Nanobody variants against bacterial aspartate 1-decarboxylase

Target, bacterial aspartate 1-decarboxylase: MAYRKMLKSKIHRACVTQADLDYEGSITISPELLKAANILPYEAVNVWNITAGTRFETYAITGEKGSTDICVNGAAAHLVTPGDLVIIASFTQILEEDCAAHEPTVVFVDQFNRLKEIRPERIGVKNKIPCSA

Starting nanobody, numbered sequentially along the chain: EVQLVESGGGLVQPGRSLTLSCAASGFISKYNLMGWYRQAPGKQRELVAAIIAAYDKYADSVKGRFTISRDNAKNSIYLQMNSLRPEDTALYYCARSETLRPDSPPDYWGQGTQVTVSS

Predicted starting complex, target first:
Amino acid sequence: MAYRKMLKSKIHRACVTQADLDYEGSITISPELLKAANILPYEAVNVWNITAGTRFETYAITGEKGSTDICVNGAAAHLVTPGDLVIIASFTQILEEDCAAHEPTVVFVDQFNRLKEIRPERIGVKNKIPCSA
Amino acid sequence: EVQLVESGGGLVQPGRSLTLSCAASGFISKYNLMGWYRQAPGKQRELVAAIIAAYDKYADSVKGRFTISRDNAKNSIYLQMNSLRPEDTALYYCARSETLRPDSPPDYWGQGTQVTVSS
Repeated sequence: MAYRKMLKSKIHRACVTQADLDYEGSITISPELLKAANILPYEAVNVWNITAGTRFETYAITGEKGSTDICVNGAAAHLVTPGDLVIIASFTQILEEDCAAHEPTVVFVDQFNRLKEIRPERIGVKNKIPCSA
Repeated sequence: EVQLVESGGGLVQPGRSLTLSCAASGFISKYNLMGWYRQAPGKQRELVAAIIAAYDKYADSVKGRFTISRDNAKNSIYLQMNSLRPEDTALYYCARSETLRPDSPPDYWGQGTQVTVSS
């Protein structure tokens, strides 16, 4: 039996609203978005900063109900600036035989981090850029 | 064409439980927004609970008492209704939308199943 590490979900282009160096390392995310992305409290996530080009791994903690805040806490706060757009990705182990049926979830948010769309990962490439030399 | 058929309604005493079921004739994707709505006499139809993928939400009046769930293998959704109150009396409808779209009405409705909570 072999397992493969597969994308489970991502929250796409969420806005960092706060960076807090004086708190323990984590990323604070609303209960609504965690539920939509199927991410549990204390679950490991990867954060890919689209704006700054940085990336790091941390764990999720639950924000206040109704909050739209996304706060990067601890040392990772050096890797973001409020206003940055990020992808928050979660991964899971899938039995190799089950991978073909696996369908990752993409959560889209509006400019205020409110839930806009939930759909499976889309296959495709926009504007193809040729690889020269 | 999708058809939605509700069942499980009935007359129950306050404080009791009921489980509503909604069977679909066509395929339900986990990315279809499925929901339960209710309409009491003289009132407008209101959302009770909705589910899409791992996301669910509830009306404030039912939160903590009602649970929506989905069984994709049975092409069905359920509403577990606990601690029923007289104000929960209504015609309950199953509904489906193709995607999560705020401010859009559901694309498909069931015929409804009556729930009456009375002594």

All structures and binding outcomes here are computed predictions rather than measurements.

Round 1. Under the binder mutations I52L and Y55R, the interface with the target is predicted to become far weaker. Both positions lie in CDR2. In the starting design, our first baseline, I52 rests against target I118, while Y55 hydrogen-bonds to target E32 and packs against E32, A36, L115 and I118. The variant cannot be placed reliably on the target, so there are no new contacts to inspect. A flexible, charged arginine is plausibly a poor substitute for a ring among mostly nonpolar neighbours, but this round cannot separate its effect from that of the leucine.

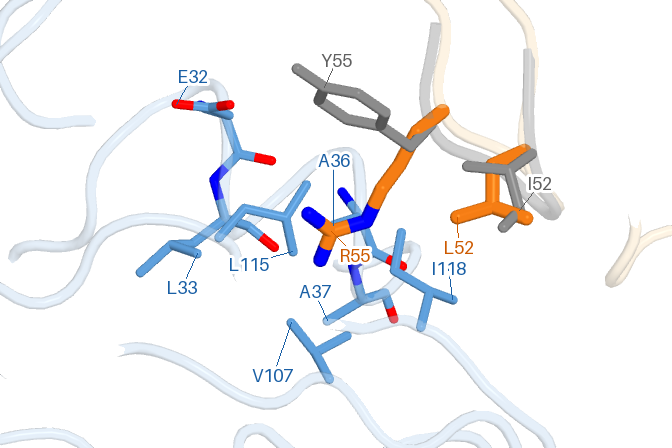
Y55R and I52L laid onto the baseline pose, with old side chains in gray, new ones in orange and target residues, including E32, A36, L115 and I118, in blue. In every panel, a dashed line is a polar contact in that particular model; some don't hold up in repeat predictions, and the text doesn't count them.

Round 2. As a result of K30R and Y31N in CDR1, predicted affinity decreases sharply. Binder K30 only grazes target E103 and T105. Y31 is much more involved: it hydrogen-bonds to target T105 and the backbone of E103 and P104, and lies against E103, I118, R119 and P120. No dependable binding arrangement emerges for the variant. Since K30R keeps the positive charge, loss of the large ring at 31 is the likelier cause, although neither mutation is isolated here.

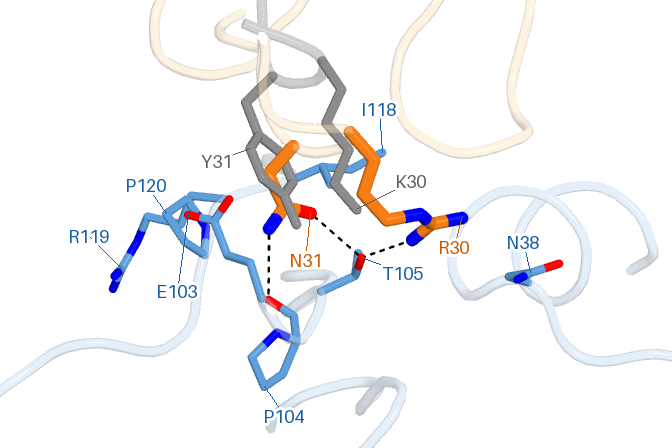
Y31N and K30R beside target E103, P104, T105, I118, R119 and P120.

Round 3. With Y55F alone, binding is expected to fall far below the baseline. Phenylalanine keeps the ring that meets target A36, L115 and I118 but lacks the hydroxyl needed for the hydrogen bond to E32. Even this small deletion leaves the binder without a convincing position on the target. We can infer that the hydroxyl matters, perhaps because its bond to the glutamate holds CDR2 in place.

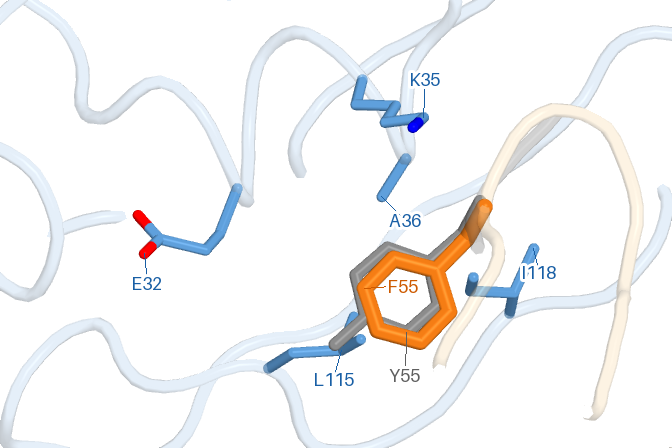
Y55F among target E32, K35, A36, L115 and I118.

Round 4. For Y55Q, the computed verdict is a large loss. Glutamine can donate a hydrogen bond and might in principle pair with target E32, yet the modelled complex is too uncertain to show any contact. Its side chain is shorter and more flexible than tyrosine's and offers little nonpolar surface to target L115 and I118. A polar group alone appears insufficient at this CDR2 position.

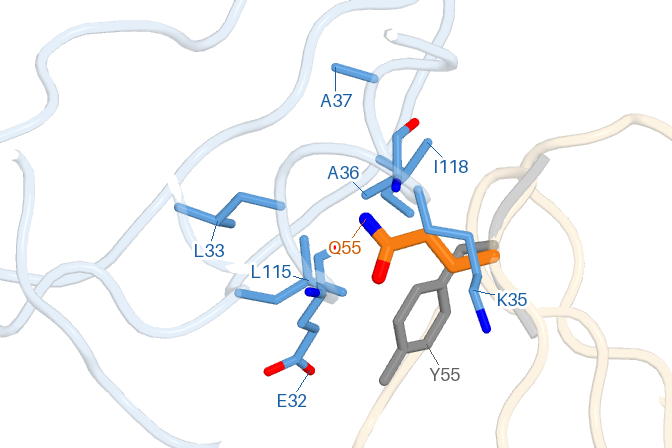
Y55Q superimposed on the baseline pose, near target E32, K35, A36, L115 and I118.

Round 5. Following Y31M in CDR1, the modelled complex shows severely impaired binding. Methionine is hydrophobic and fairly large, but it has neither the flat face that tyrosine presents to target R119 and P120 nor its hydroxyl. The variant has no trustworthy bound structure. General hydrophobicity seems not to be enough here, though this mutation cannot tell us whether the ring or the hydrogen bonds are missed more.

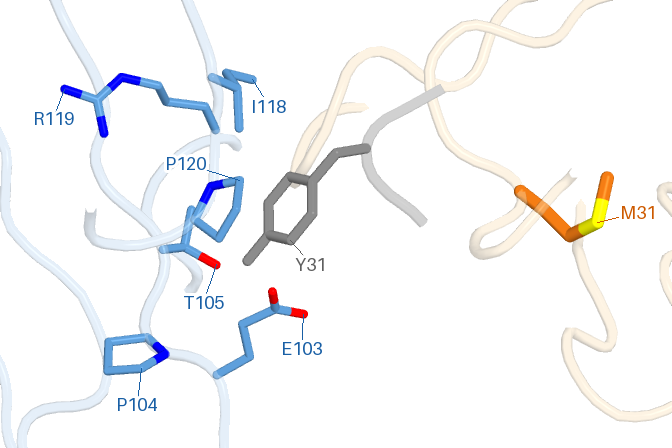
Y31M laid onto the baseline pose, with target E103, P104, T105, I118, R119 and P120.

Round 6. The binder is modified through I52R in CDR2 and L100V in CDR3, and its predicted affinity falls steeply. In the baseline, I52 makes a nonpolar contact with target I118, and L100 just brushes target E117. Where the variant would sit is unresolved. Putting a long, charged side chain against an isoleucine is a plausible source of trouble, but the shorter, branched valine may contribute too.

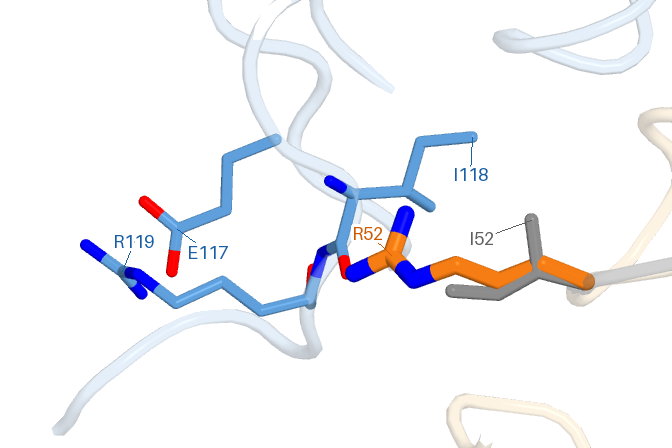
I52R superimposed on the baseline pose, beside target E117, I118 and R119.

Round 7. Under Y55N, the predicted interface becomes much weaker. Asparagine is shorter still than glutamine, so it is unlikely to reach target E32 while also covering L115 and I118, and again no reliable complex results. Together with Y55F and Y55Q, this suggests that binder position 55 needs both the ring and the hydroxyl. The starting design remains the baseline.

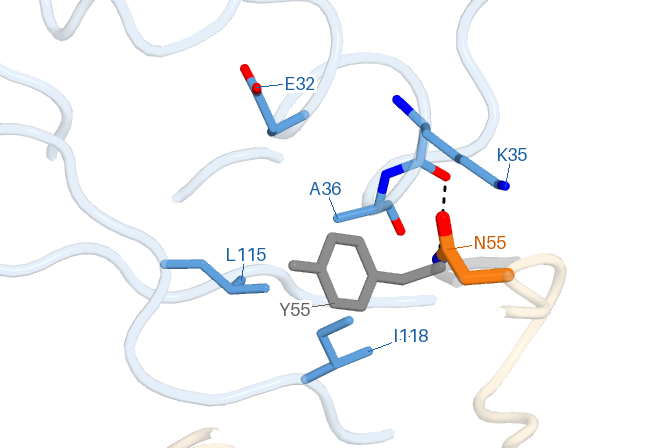
Y55N with target E32, K35, A36, L115 and I118.

Round 8. As a result of L100F in CDR3, predicted affinity increases. Where leucine scarcely reaches target E117, phenylalanine lies along L115, K116, E117 and I118, a stretch that is mostly strand. Binder Y31 also gains packing against target T105. The broader side chain probably covers surface that leucine leaves open; even lysine and glutamate have nonpolar stems on which a ring can rest. L100F is carried forward into the baseline.

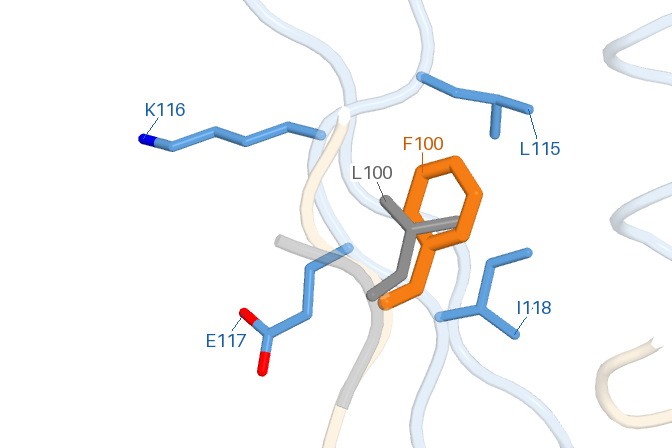
L100F beside target L115, K116, E117 and I118.

Round 9. Once A54N is introduced in CDR2, binding is expected to decrease relative to the new baseline. Alanine sits against target N38, and asparagine keeps that contact without adding a hydrogen bond. The contacts therefore do not explain the loss. One possibility is that the larger amide gives up water without finding a partner in return. A54 stays.

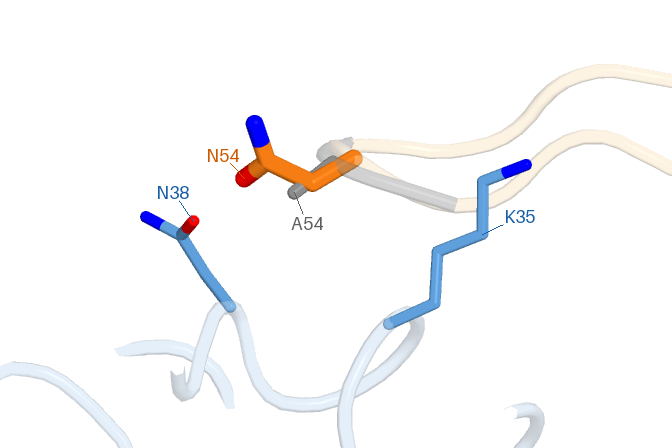
A54N next to target K35 and N38.

Round 10. For F100S, the computed verdict is roughly neutral. The ring's packing along target L115 to I118 disappears, but serine hydrogen-bonds to E117 and its backbone bonds to the backbone of I118. Binder P102 also comes to rest on target L115. These gains seem to offset the lost packing, which suggests that CDR3 can engage this strand in more than one way. With no clear advantage for serine, the baseline keeps F100.

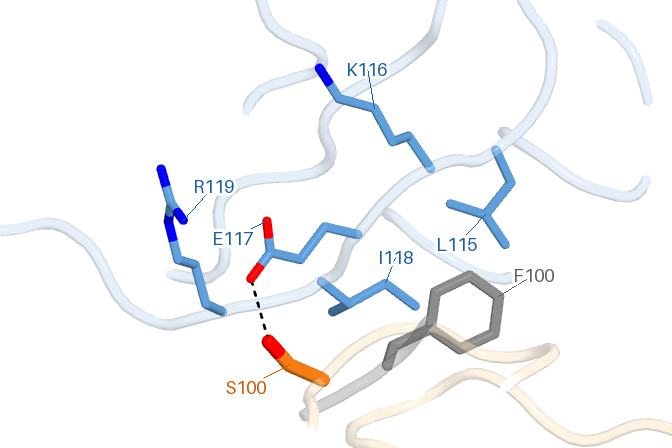
F100S along target residues L115 to R119.

Round 11. Following P102D in CDR3, the complex shows essentially unchanged predicted binding. Proline packs against target K116, whereas aspartate makes only glancing contact with L115 and K116. An acid near a lysine might be expected to form a salt bridge, but none appears. The proline contact is probably worth little, and a nearby opposite charge does not guarantee a gain. The mutation is not kept.

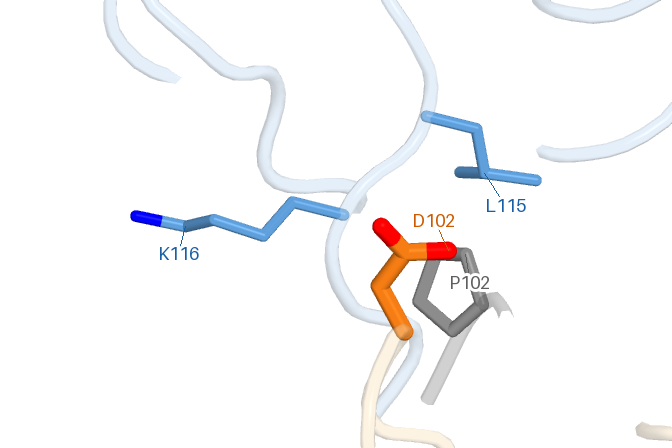
P102D near target L115 and K116.

Round 12. With CDR2 modified through A54D and Y55K, the binder's computed affinity falls a long way. In the baseline, A54 touches target N38, and Y55 bonds to target E32 while also lying against K35, A36, L115 and I118. The variant finds no credible docking position. Lysine could in principle pair with E32, but it lacks the tyrosine ring. The single mutations at 55 suggest that losing tyrosine is enough to account for the result, so the effect of A54D remains unknown.

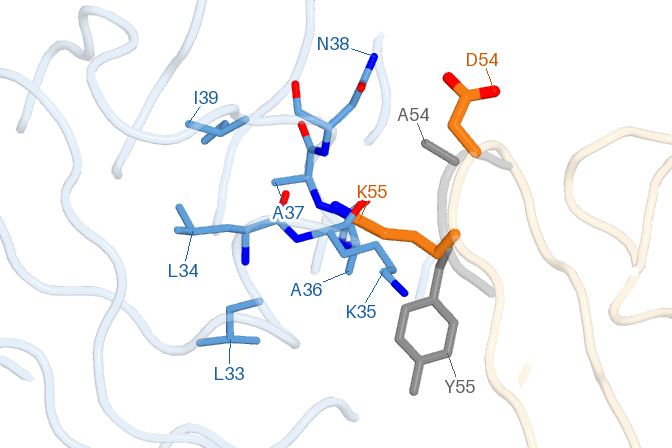
Y55K and A54D laid onto the baseline pose, with target residues L33 to I39, including K35, A36 and N38.

Round 13. Under A54V in CDR2 and F100V in CDR3, the interface is expected to become far weaker. The mutations add bulk beside target N38 and remove the ring that covers target L115 to I118, and the resulting placement is too doubtful to interpret. Since serine is tolerated at 100, loss of the ring alone is an unlikely explanation. Valine branches close to the backbone and might crowd position 54 or hinder backbone pairing at 100. It also appears at 100 in round 6, but is never tested alone.

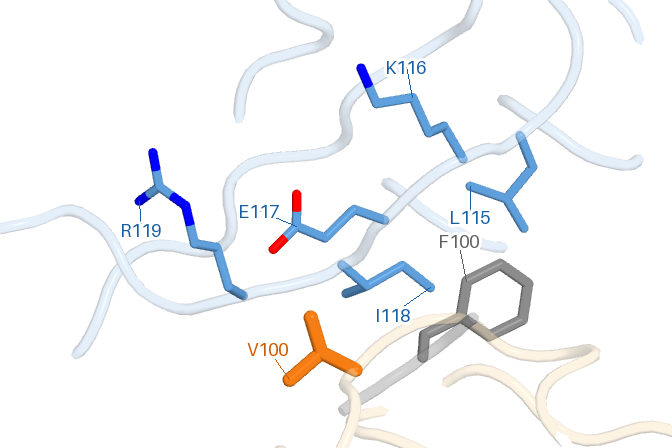
F100V beside target residues L115 to R119.

Round 14. As a result of Y31F in CDR1, modelled affinity increases. Phenylalanine preserves the packing against target E103, T105, R119 and P120 while giving up tyrosine's hydrogen bonds to T105 and the E103 backbone. The neighbouring binder residue K30 now bonds to that backbone instead. Read alongside Y31M, this points to the aromatic ring as the important feature. Compare round 3, where the same substitution at 55 is very costly: seeing a hydrogen bond in a model does not tell us what it is worth. Y31F joins L100F in the baseline.

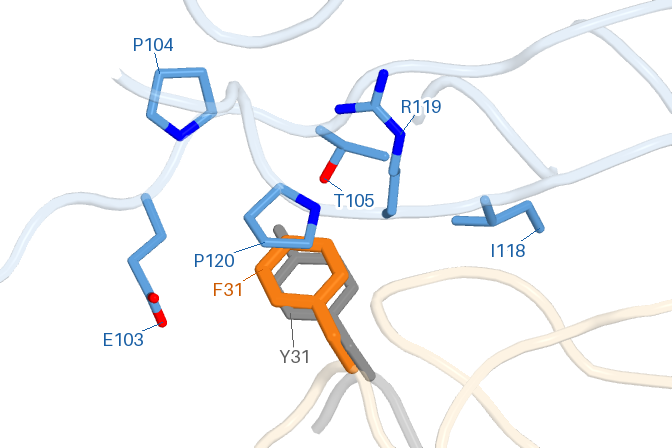
Y31F among target E103, P104, T105, I118, R119 and P120.

Round 15. Once F100H and P102L are introduced together in CDR3, binding is expected to increase relative to the baseline. Before, F100 covers target L115 to I118 and P102 touches K116. Now H100 packs against target E117 and R119 and makes a backbone-to-backbone hydrogen bond with I118, while L102 packs against target L115 and K116 and makes a similar bond with K116. CDR3 thus appears to pair with the target strand, perhaps helped by leucine's nonpolar side chain and by its backbone NH, which proline lacks. Removing proline is not sufficient in itself, as P102D indicates. The gain comes even though binder R101 moves close to the likewise positive target K116. Neither mutation can be credited alone, and both are carried forward.

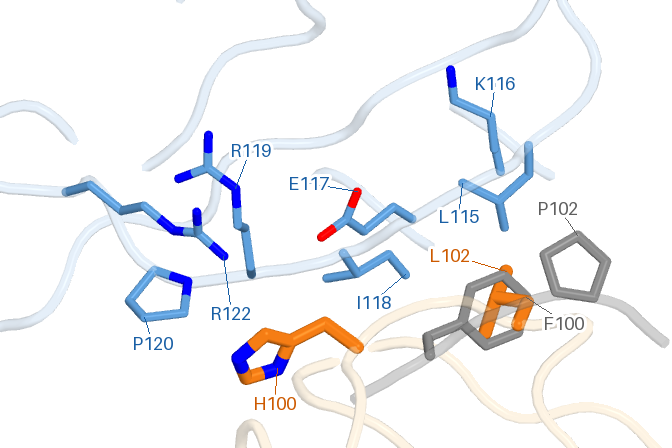
F100H and P102L alongside target residues L115 to P120 and R122.

Round 16. For I52M in CDR2, the computed verdict is a large loss. Methionine still touches target I118, and binder F31 gains a contact with that residue too. However, binder Y55 loses both its hydrogen bond to target E32 and its packing against it. The longer, unbranched side chain may shift how CDR2 is seated, a reading that agrees with the cost of removing the Y55 hydroxyl. A mutation can keep its own contact and still disturb a more valuable one nearby. I52 stays.

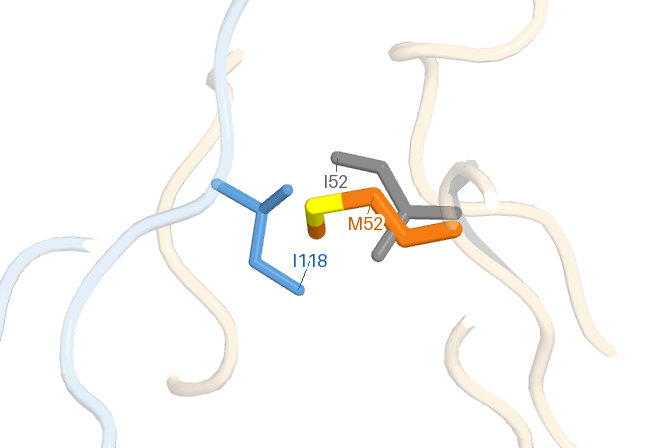
I52M against target I118.

The best design overall is the baseline from round 15, which differs from the start by Y31F, L100H and P102L. It is predicted to bind far better than the starting nanobody, and its interface is modelled with moderate confidence.

Final nanobody: EVQLVESGGGLVQPGRSLTLSCAASGFISKFNLMGWYRQAPGKQRELVAAIIAAYDKYADSVKGRFTISRDNAKNSIYLQMNSLRPEDTALYYCARSETHRLDSPPDYWGQGTQVTVSS

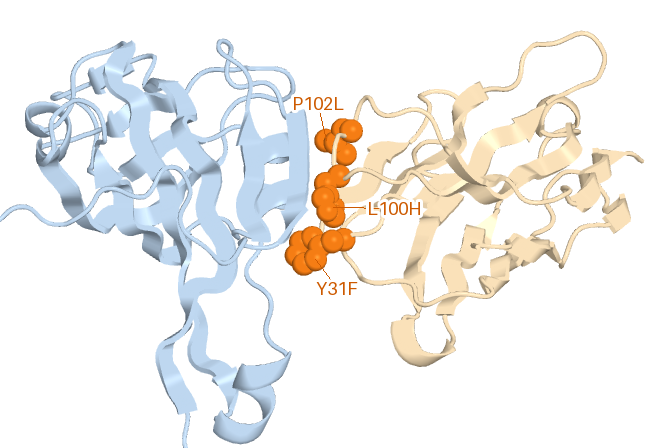
The whole final complex, with the target in pale blue, the binder in pale orange and the side chains changed by Y31F, L100H and P102L as orange spheres.

For this target, the predictions favor a binder anchored by aromatic residues in CDR1 and CDR2. Binder position 55 calls for tyrosine, with its ring against target A36, L115 and I118 and its hydroxyl bonded to E32. Position 31 calls for a ring against target E103, T105, R119 and P120, with phenylalanine preferred to tyrosine. Around Y55, the favored designs keep isoleucine at 52 against target I118 and a small alanine at 54 beside target N38. They also retain the salt bridge from binder D56 to target K35, although its value is untested.

CDR3 allows more choice. Phenylalanine and serine fare about equally at 100, and the predictions most favor H100 together with L102, which combine side-chain packing with backbone hydrogen bonds to target K116 and I118. They argue against replacing Y55, removing the ring at 31, or placing methionine at 52 or asparagine at 54. Leucine or arginine at 52, aspartate or valine at 54, and valine at 100 also deserve caution, though the evidence against them comes only from paired mutations.